Mutations in an antibody Fv designed against a Streptomyces acyl carrier protein

The target was an acyl carrier protein from Streptomyces, whose residues carry no prefix: MTRTDILRVVRTAVGEVLGVAPEAVGETDDLVDTHNVDSLELMEIGVRVERALGVRVEVERVREMRTPADVVAYLRTLTPSGTPEEVTG

The starting Fv had heavy (H:) and light (L:) chains, each numbered sequentially: VH: EVQLVESGAEVKKPGASVKVSCKASGYTFTKYYIHWVRQAPGQRLEWMGWINPKRGTTKYSQKFQDRVTITRDTSASTAYMELSSLRSEDTAIYYCARNHLELDFVGGYLSIFLFDYWGQGTLVTVSS VL: QSALTQPASVSGSPGQSITISCTGTSSNVGRYNFVSWFQQHPGKAPKLMLYDVSNRPSGVSSRFSGSKSGNTASLTISGLQAEDEADYYCSSFDLDRGIVFGGGTKLTVL

The two are predicted to dock like this:
């Protein structure tokens, strides 16, 4: 997947959790300062991204990220010509 | 002091609906999620869903999603749980619980599921 | 929804240590550190004893401790006292189902 595709997935997940259009979620917006995202919402964003991309997302890593761009950079370390870090189940 | 006070016991017939209230005091209502958890006699605790009182957004257990609605009134510092199409197996004590969240992205700890305060429970009895 | 598995009962004598297990799956206890333990006396609401596997809220005795290995979390109560006699529930977060609870363990102090 391209960076643009991953960013679209992330912005969609953020929008769904917050109840806003993906277009309202800027790539460099501070999710805490601009959008008032809390830790449960960050976990829910991580869950939605994990489902959409089919990779294991470590909640602790997503909790520490501030912008959609930070999340995209992390997700690119997990994606498709490489092995997901671990798939449990 | 933090308190969650639930509405009184209810007796309902199968097919009816029930709406339980949970009035919060002693803290800023919009800063903490409210969960609804029920416990049938002699049974385990069962999570029904949560609400973010600031946004009004909800998440429901898959088991209840077709029958439960969780709402809030921020001006009254009150959350509500409505369960429709009641059956005898819905006889239970219904609890609200405050979910303490601490959000700190700058080197602190994030704790997500701290249920530090609970309502006293509302007995709902469903009988014909 | 699948419950987390707990023993139905455990018992101990005053002063002893006991451990209550909570076994889930790789989609809940094995996936997240969001494991909590609750104490419930008859007729009362549950009380939070531990969160995030091993953290104690303010006012909870250091006799209560927690750990996790793989898909199994454990609550240990040391220096067992009569007032510890209660039902104990674990909870976790499940990727697909949200919050899930164990079936509960009745602790008897003999």
């Amino acid at each position: 997947m391209t960076r643009t595709d991953i960013l679209r997935v992330v912005r969609t997940a953020v929008g769904e959790v917050l109840g806003v259009a993906p277009e309202a979620v800027g790539e460099t917006d501070d999710l805490v300062d601009t959008h008032n995202v809390d830790s449960l919402e960050l976990m829910e964003i991580g869950v939605r991204v994990e489902r959409a991309l089919g990779v294991r997302v470590e909640v602790e890593r997503v909790r520490e990220m501030r912008t959609p761009a930070d999340v995209v950079a992390y997700l690119r370390t997990l994606t498709p010509s490489g092995t997901p870090e671990e798939v449990t189940g | 002091e933090v308190q969650l006070v639930e509405s009184g016991a209810e007796v309902k017939k199968p097919g009816a609906s029930v709406k339980v209230s949970c009035k919060a005091s002693g803290y800023t209502f919009t800063k903490y999620y409210i969960h609804w958890v029920r416990q049938a006699p002699g049974q385990r605790l069962e999570w029904m869903g949560w609400i973010n009182p600031k946004r009004g957004t909800t998440k429901y257990s898959q088991k209840f999603q077709d029958r439960v609605t969780i709402t809030r009134d921020t001006s009254a510092s009150t959350a509500y749980m409505e369960l429709s199409s009641l059956r005898s197996e819905d006889t239970a004590i219904y609890y609200c619980a405050r979910n303490h969240l601490e959000l700190d992205f700058v080197g602190g700890y994030l704790s997500i599921f701290l249920f530090d305060y609970w309502g006293q429970g509302t007995l709902v009895t469903v009988s014909s | 929804q699948s419950a987390l598995t707990q023993p139905a009962s455990v018992s101990g004598s005053p002063g002893q240590s006991i451990t209550i297990s909570c076994t889930g799956t790789s989609s809940n206890v094995g996936r997240y550190n969001f494991v909590s333990w609750f104490q419930q006396h008859p007729g009362k609401a549950p009380k939070l004893m531990l969160y995030d596997v091993s953290n104690r809220p303010s006012g909870v005795s250091s006799r209560f401790s927690g750990s996790k290995s793989g898909n199994t979390a454990s609550l240990t109560i040391s220096g067992l006292q009569a007032e510890d006699e209660a039902d104990y529930y674990c909870s976790s977060f499940d990727l697909d189902r949200g919050i899930v609870f164990g079936g509960g363990t009745k602790l008897t102090v003999l």

All structures and binding outcomes described here were computed predictions, not measurements.

The first mutant carried H:R55E in CDR-H2, where H:Arg55 lay against Leu18, formed a salt bridge with Glu41 and hydrogen-bonded to the backbone of His35 and Asn36. Once the mutation was made, the predicted interaction was severely undermined. No reliable pose emerged, plausibly because glutamate repelled Glu41 and could not donate those hydrogen bonds.

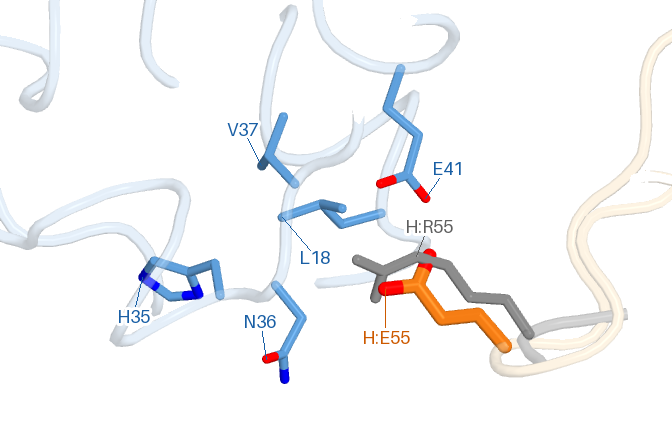
H:R55E near Leu18, His35, Asn36 and Glu41, with the old side chain gray, the new one orange and target residues blue. Throughout, dashed lines are the polar contacts of just the one model drawn; a bond that most other predictions lack is treated as absent in the text.

H:I112V shortened a CDR-H3 residue that touched Ser39, Leu40 and Met43. The mutant was predicted to perform like the baseline, the best design so far, and was not kept. Contact with Ser39 disappeared, but valine still reached Leu40 and Met43, which apparently sufficed in this pose.

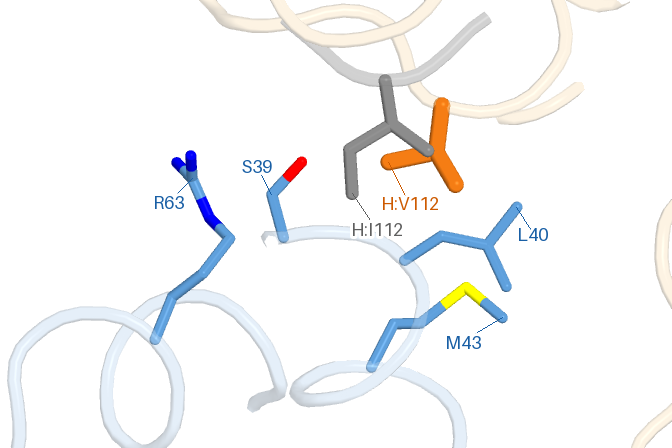
H:I112V with Ser39, Leu40 and Met43.

L:F34Y added a hydroxyl to a CDR-L1 ring resting on Met43 and Val59. Computed affinity stayed near baseline, and phenylalanine was retained. Tyrosine only grazed these residues, and its hydroxyl seemed to find no partner.

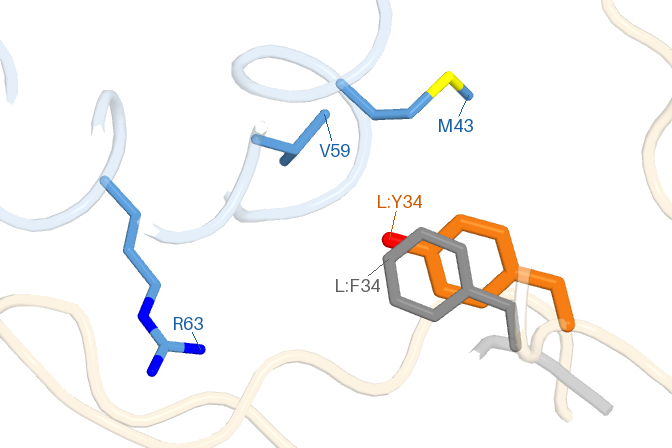
L:F34Y with Met43, Val59 and Arg63.

The next mutant combined H:L103I in CDR-H3 with L:L95V in CDR-L3. H:Leu103 had touched Asp38, while L:Leu95 touched Val47 and hydrogen-bonded through its backbone to Arg51. The prediction was a gain in affinity, and the pair entered the baseline. L:Val95 preserved the leucine's contacts, whereas H:Ile103 spread across Val37, Asp38, Ser39 and Leu42. H:Asn52 and H:Leu101 gained hydrogen bonds, although H:Ile112 left Leu40 and Met43. Better seating of CDR-H3 may have helped, but neither mutation was tested alone.

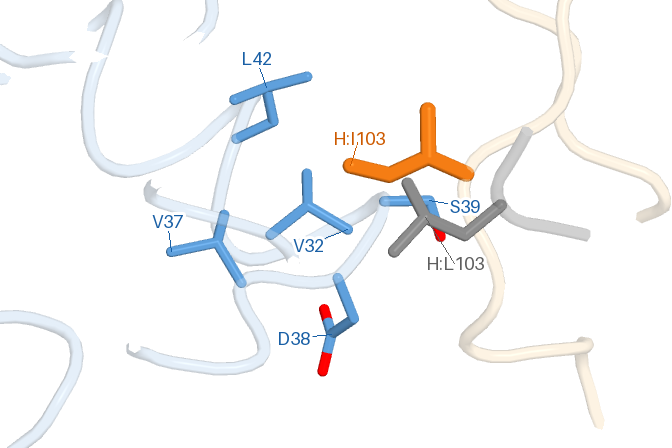
H:L103I with Val37, Asp38, Ser39 and Leu42.

H:K59Y replaced a CDR-H2 lysine that formed a salt bridge with Glu44. Carrying it, the Fv was predicted to be a stronger binder and became the baseline. Tyrosine lay against Arg51 and hydrogen-bonded to it. The pose shifted, so that H:Tyr33 moved its hydrogen bond from Asp38 to Glu44 and H:Lys54 gained salt bridges with Asp38 and Glu41. The benefit may have come as much from this new fit to the acidic patch as from the ring itself.

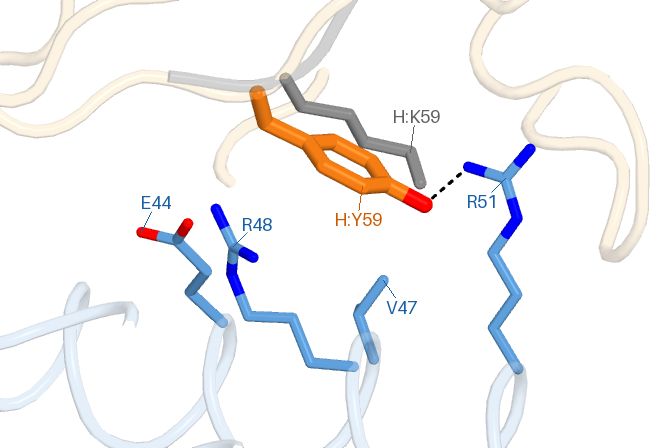
H:K59Y with Glu44 and Arg51, the old binder laid onto the new pose.

H:R55W put an indole in place of the arginine that engaged Leu18, Glu41 and the backbone of His35 and Asn36. With this change the modelled interaction was weakened. Tryptophan touched Leu18 and Asn36 and hydrogen-bonded to Glu41, which probably did not make up for the lost salt bridge and backbone bonds.

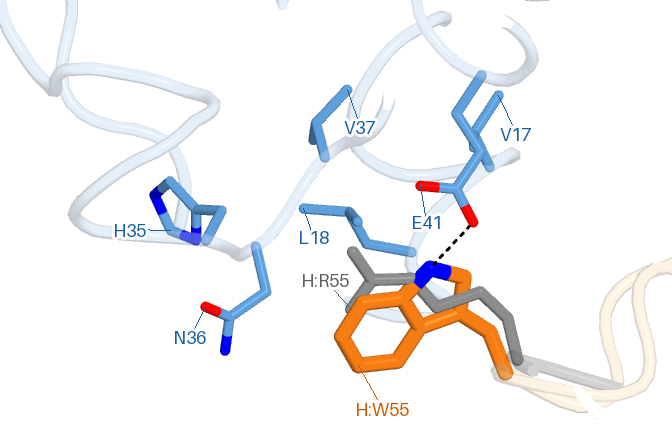
H:R55W with Leu18, Asn36 and Glu41.

H:Y59V removed the ring and hydroxyl that met Arg51. The Fv bearing it underperformed the baseline in predicted binding. Valine made only glancing contact with Glu44 and Arg48, while H:Thr57 lost its packing against Val17 and H:Thr58 its backbone bond to Arg48. A small side chain appeared unable to hold this stretch of CDR-H2 against the target.

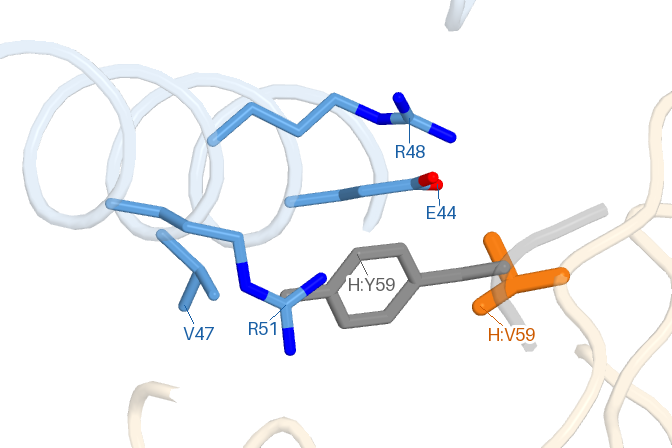
H:Y59V with Glu44, Arg48 and Arg51.

H:W50N altered a CDR-H2 tryptophan that both pressed against Glu44 and hydrogen-bonded to it. Relative to the baseline, it sharply lowered computed affinity. Asparagine merely brushed Leu40, and in a shifted pose H:Tyr33 returned from Glu44 to Asp38 while H:Lys54 lost its bridge to Asp38. Although asparagine can donate a hydrogen bond, it probably lacked the indole's reach and broad surface.

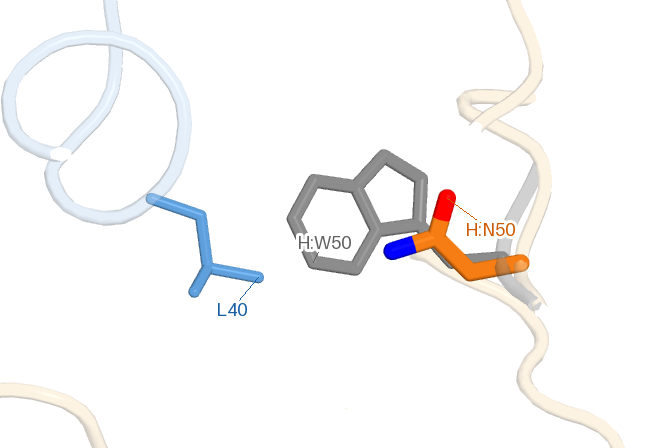
H:W50N with Leu40, the old binder laid onto the new pose.

H:I112T introduced a hydroxyl where isoleucine now lay against Leu40, Met43 and Glu44. The calculation indicated a loss of affinity. Threonine scarcely reached Leu40, and the pose moved, again breaking the links from H:Tyr33 to Glu44 and from H:Lys54 to Asp38. Nonpolar bulk here seemed to support polar contacts in the other heavy-chain loops.

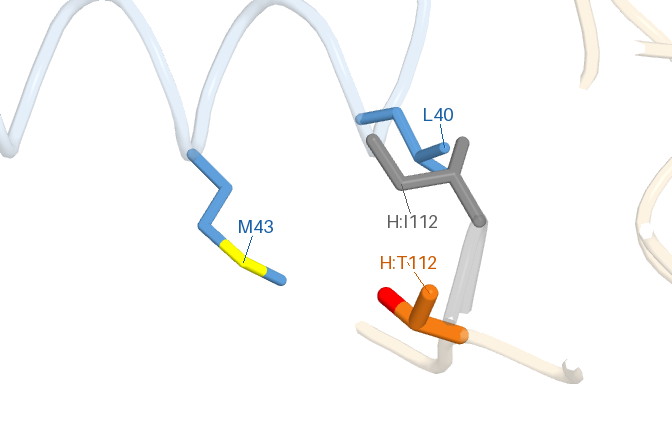
H:I112T with Leu40 and Met43, the old binder laid onto the new pose.

H:N52Y in CDR-H2 was paired with H:F113Y in CDR-H3. H:Asn52 had hydrogen-bonded to Glu41, and H:Phe113 had only skimmed Val47. With both mutations, the Fv was expected to be a far weaker binder than the baseline. H:Tyr52 lay against Asp38 and Glu41 but bonded to Asp38 instead, and H:Tyr113 remained marginal at Val47. Losing the Glu41 bond was a plausible cause, although the two effects could not be separated.

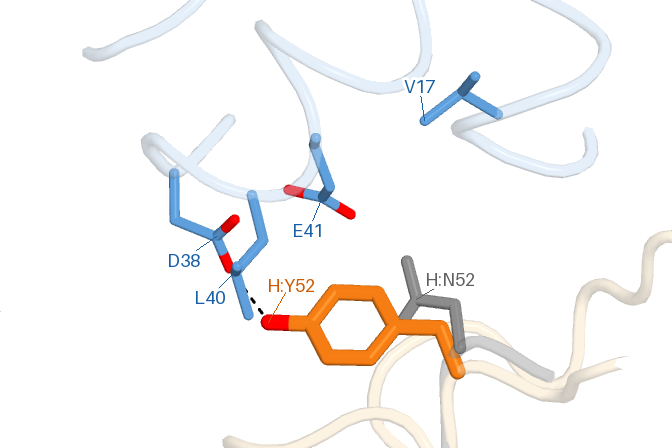
H:N52Y with Asp38 and Glu41.

H:R55Y exchanged the arginine spanning Leu18, His35, Asn36 and Glu41 for tyrosine. Once it was made, the predicted interaction was greatly weakened. The ring kept the packing against Leu18 and Glu41 and the His35 backbone bond, but lacked the Asn36 bond and the salt bridge. Every replacement tried here was consistent with a need for a positively charged donor of several hydrogen bonds.

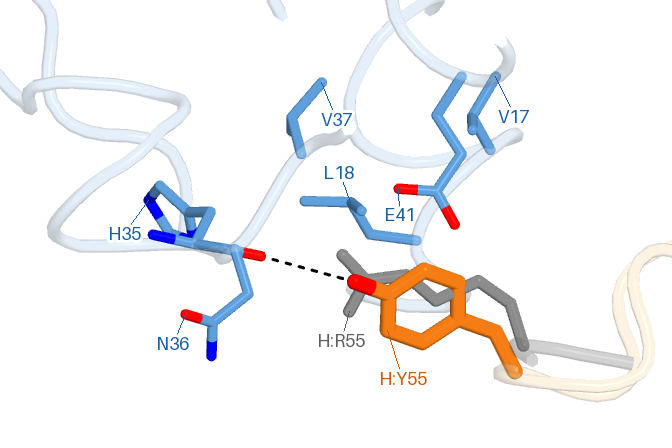
H:R55Y with Leu18, His35, Asn36 and Glu41.

H:I112N placed an amide where isoleucine contacted Leu40, Met43 and Glu44. The mutant fell short of the baseline in modelled binding. Asparagine only grazed Ser39, and the pose shifted with much the same losses as for threonine. A polar group was probably a poor match for the nonpolar surface of Leu40 and Met43.

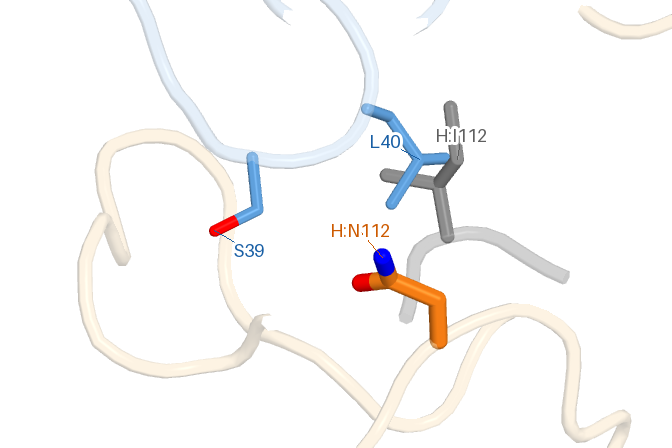
H:I112N with Ser39 and Leu40, the old binder laid onto the new pose.

H:Y33Q changed the CDR-H1 tyrosine that rested on Leu40 and Glu44 and hydrogen-bonded to the latter. It took predicted affinity far below baseline. Glutamine still touched Leu40 but bonded to Asp38, and in the altered pose H:Trp50 no longer lay against Glu44. The rigid ring had probably provided packing while aiming its hydroxyl at Glu44, a combination that flexible glutamine did not reproduce.

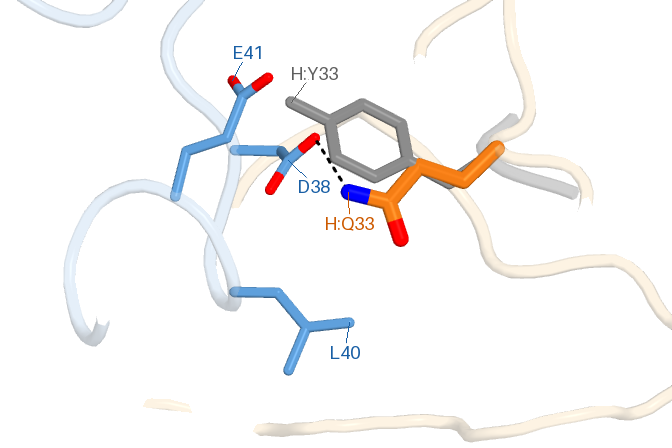
H:Y33Q with Asp38 and Leu40, the old binder laid onto the new pose.

H:I112V was then tested on the current baseline, in which isoleucine touched Leu40, Met43 and Glu44. The computed result was a loss of affinity. Valine reached only Leu40, and L:Tyr32 lost its hydrogen bond to Glu50. The same mutation had been neutral in the starting design, suggesting that the newer pose needed isoleucine's extra carbon to reach Met43.

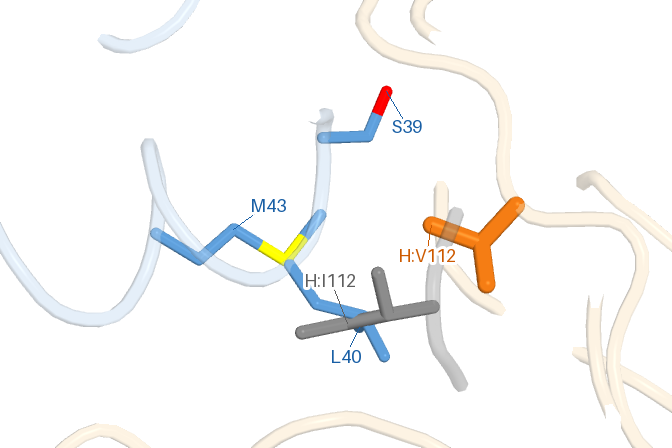
H:I112V with Ser39, Leu40 and Met43.

H:N52I made the residue that hydrogen-bonded to Glu41 nonpolar. Carrying it, the Fv was predicted to bind far more weakly than the baseline. No dependable pose was obtained, so contacts could not explain the result, but a branched hydrocarbon would plausibly sit badly against the Glu41 carboxylate.

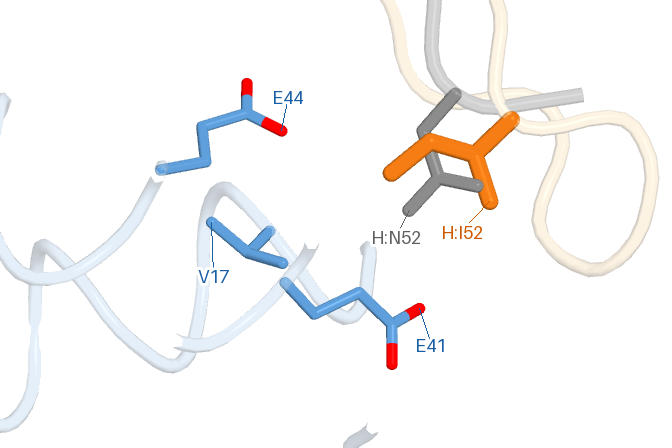
H:N52I with Val17, Glu41 and Glu44.

L:F34Y was also tested on the current baseline, in which phenylalanine lay against Met43 and Glu60. Once it was made, the predicted interaction was strengthened, and the mutant became the baseline. Tyrosine kept the Met43 contact and hydrogen-bonded to Glu60, while H:Tyr59 gained contact with Val47. The hydroxyl, of no benefit in the starting design, probably helped because the ring now lay beside a carboxylate instead of Val59.

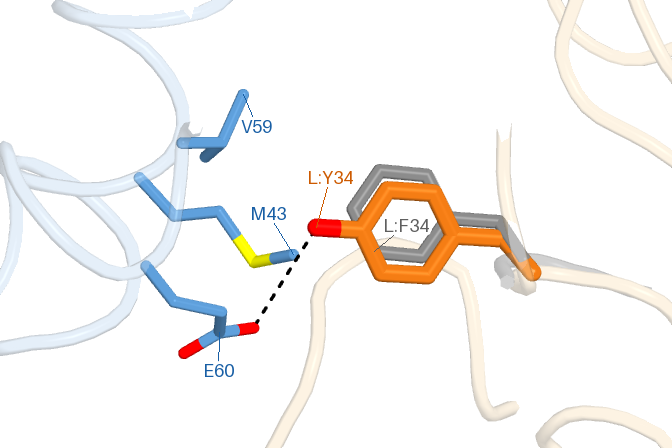
L:F34Y with Met43, Val59 and Glu60.

H:Y32V in CDR-H1 was combined with L:Y34S. H:Tyr32 had hardly reached Leu40, whereas L:Tyr34 engaged Met43 and Glu60. The double mutant was predicted to underperform the baseline by a wide margin. Neither new residue held a stable contact, the pose shifted, and H:Trp50 lost its bond to Glu44. Removing L:Tyr34 was the likelier cause, though H:Tyr32 might have supported its own loop.

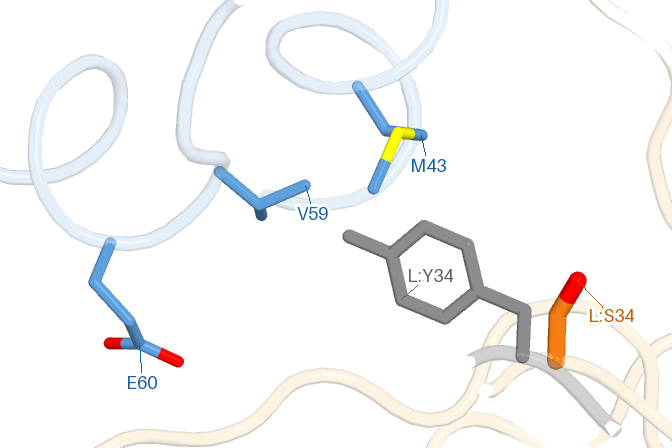
L:Y34S with Met43, Val59 and Glu60.

Another mutant joined H:T57I in CDR-H2 with L:Y34V. H:Thr57 had touched Val17 and hydrogen-bonded to its backbone, and L:Tyr34 had linked Met43 and Glu60. Against the baseline, the pair greatly lowered computed affinity. H:Ile57 touched Gly19 instead, and L:Val34 made no lasting contact. Each mutation removed a hydrogen-bonding hydroxyl, so either or both could have been responsible.

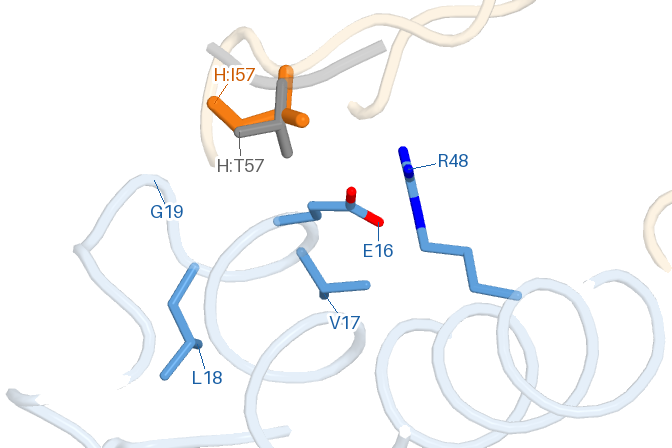
H:T57I with Val17, Leu18 and Gly19.

The best design overall carried H:K59Y, H:L103I, L:F34Y and L:L95V. Its interface was modelled with confidence, and it was predicted to bind far better than the starting Fv.

Its sequence was: VH: EVQLVESGAEVKKPGASVKVSCKASGYTFTKYYIHWVRQAPGQRLEWMGWINPKRGTTYYSQKFQDRVTITRDTSASTAYMELSSLRSEDTAIYYCARNHLEIDFVGGYLSIFLFDYWGQGTLVTVSS VL: QSALTQPASVSGSPGQSITISCTGTSSNVGRYNYVSWFQQHPGKAPKLMLYDVSNRPSGVSSRFSGSKSGNTASLTISGLQAEDEADYYCSSFDVDRGIVFGGGTKLTVL

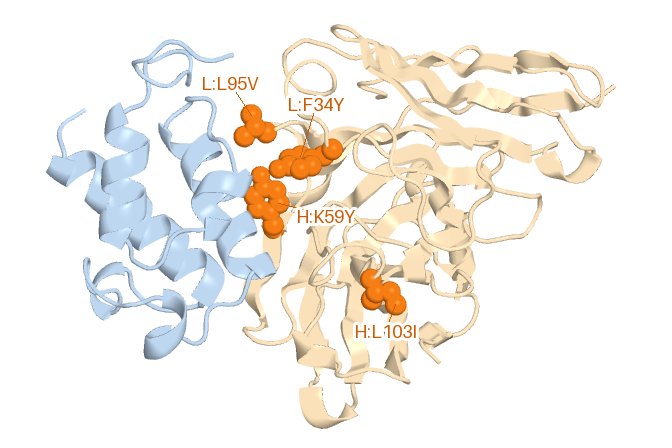
The final complex, with the target pale blue, the binder pale orange and side chains that differ from the start as orange spheres.

Taken together, the predictions favored a binder that met the target's acidic Asp38, Glu41 and Glu44 with positive charges and well-placed hydrogen-bond donors. H:Lys54 and H:Arg55 supplied the charges, H:Asn52 offered a small amide to Glu41, and the aromatic donors H:Tyr33 and H:Trp50 converged on Glu44. The adjoining surface around Met43 was best served by the full nonpolar length of H:Ile112. Tyrosine was preferred at H:59, against Val47, Arg48 and Arg51, and at L:34, where it joined Met43 to Glu60. H:Ile103 and L:Val95 were supported only as a pair, and H:Ile103 was not among the final contacts.

The predictions disfavored removing or reversing the charge at H:55, placing a hydrophobic residue at H:52, shrinking the interface aromatics, and making H:112 shorter or polar. Some of these preferences depended on the background, so mutations that were neutral in one pose merited retesting once the pose had moved.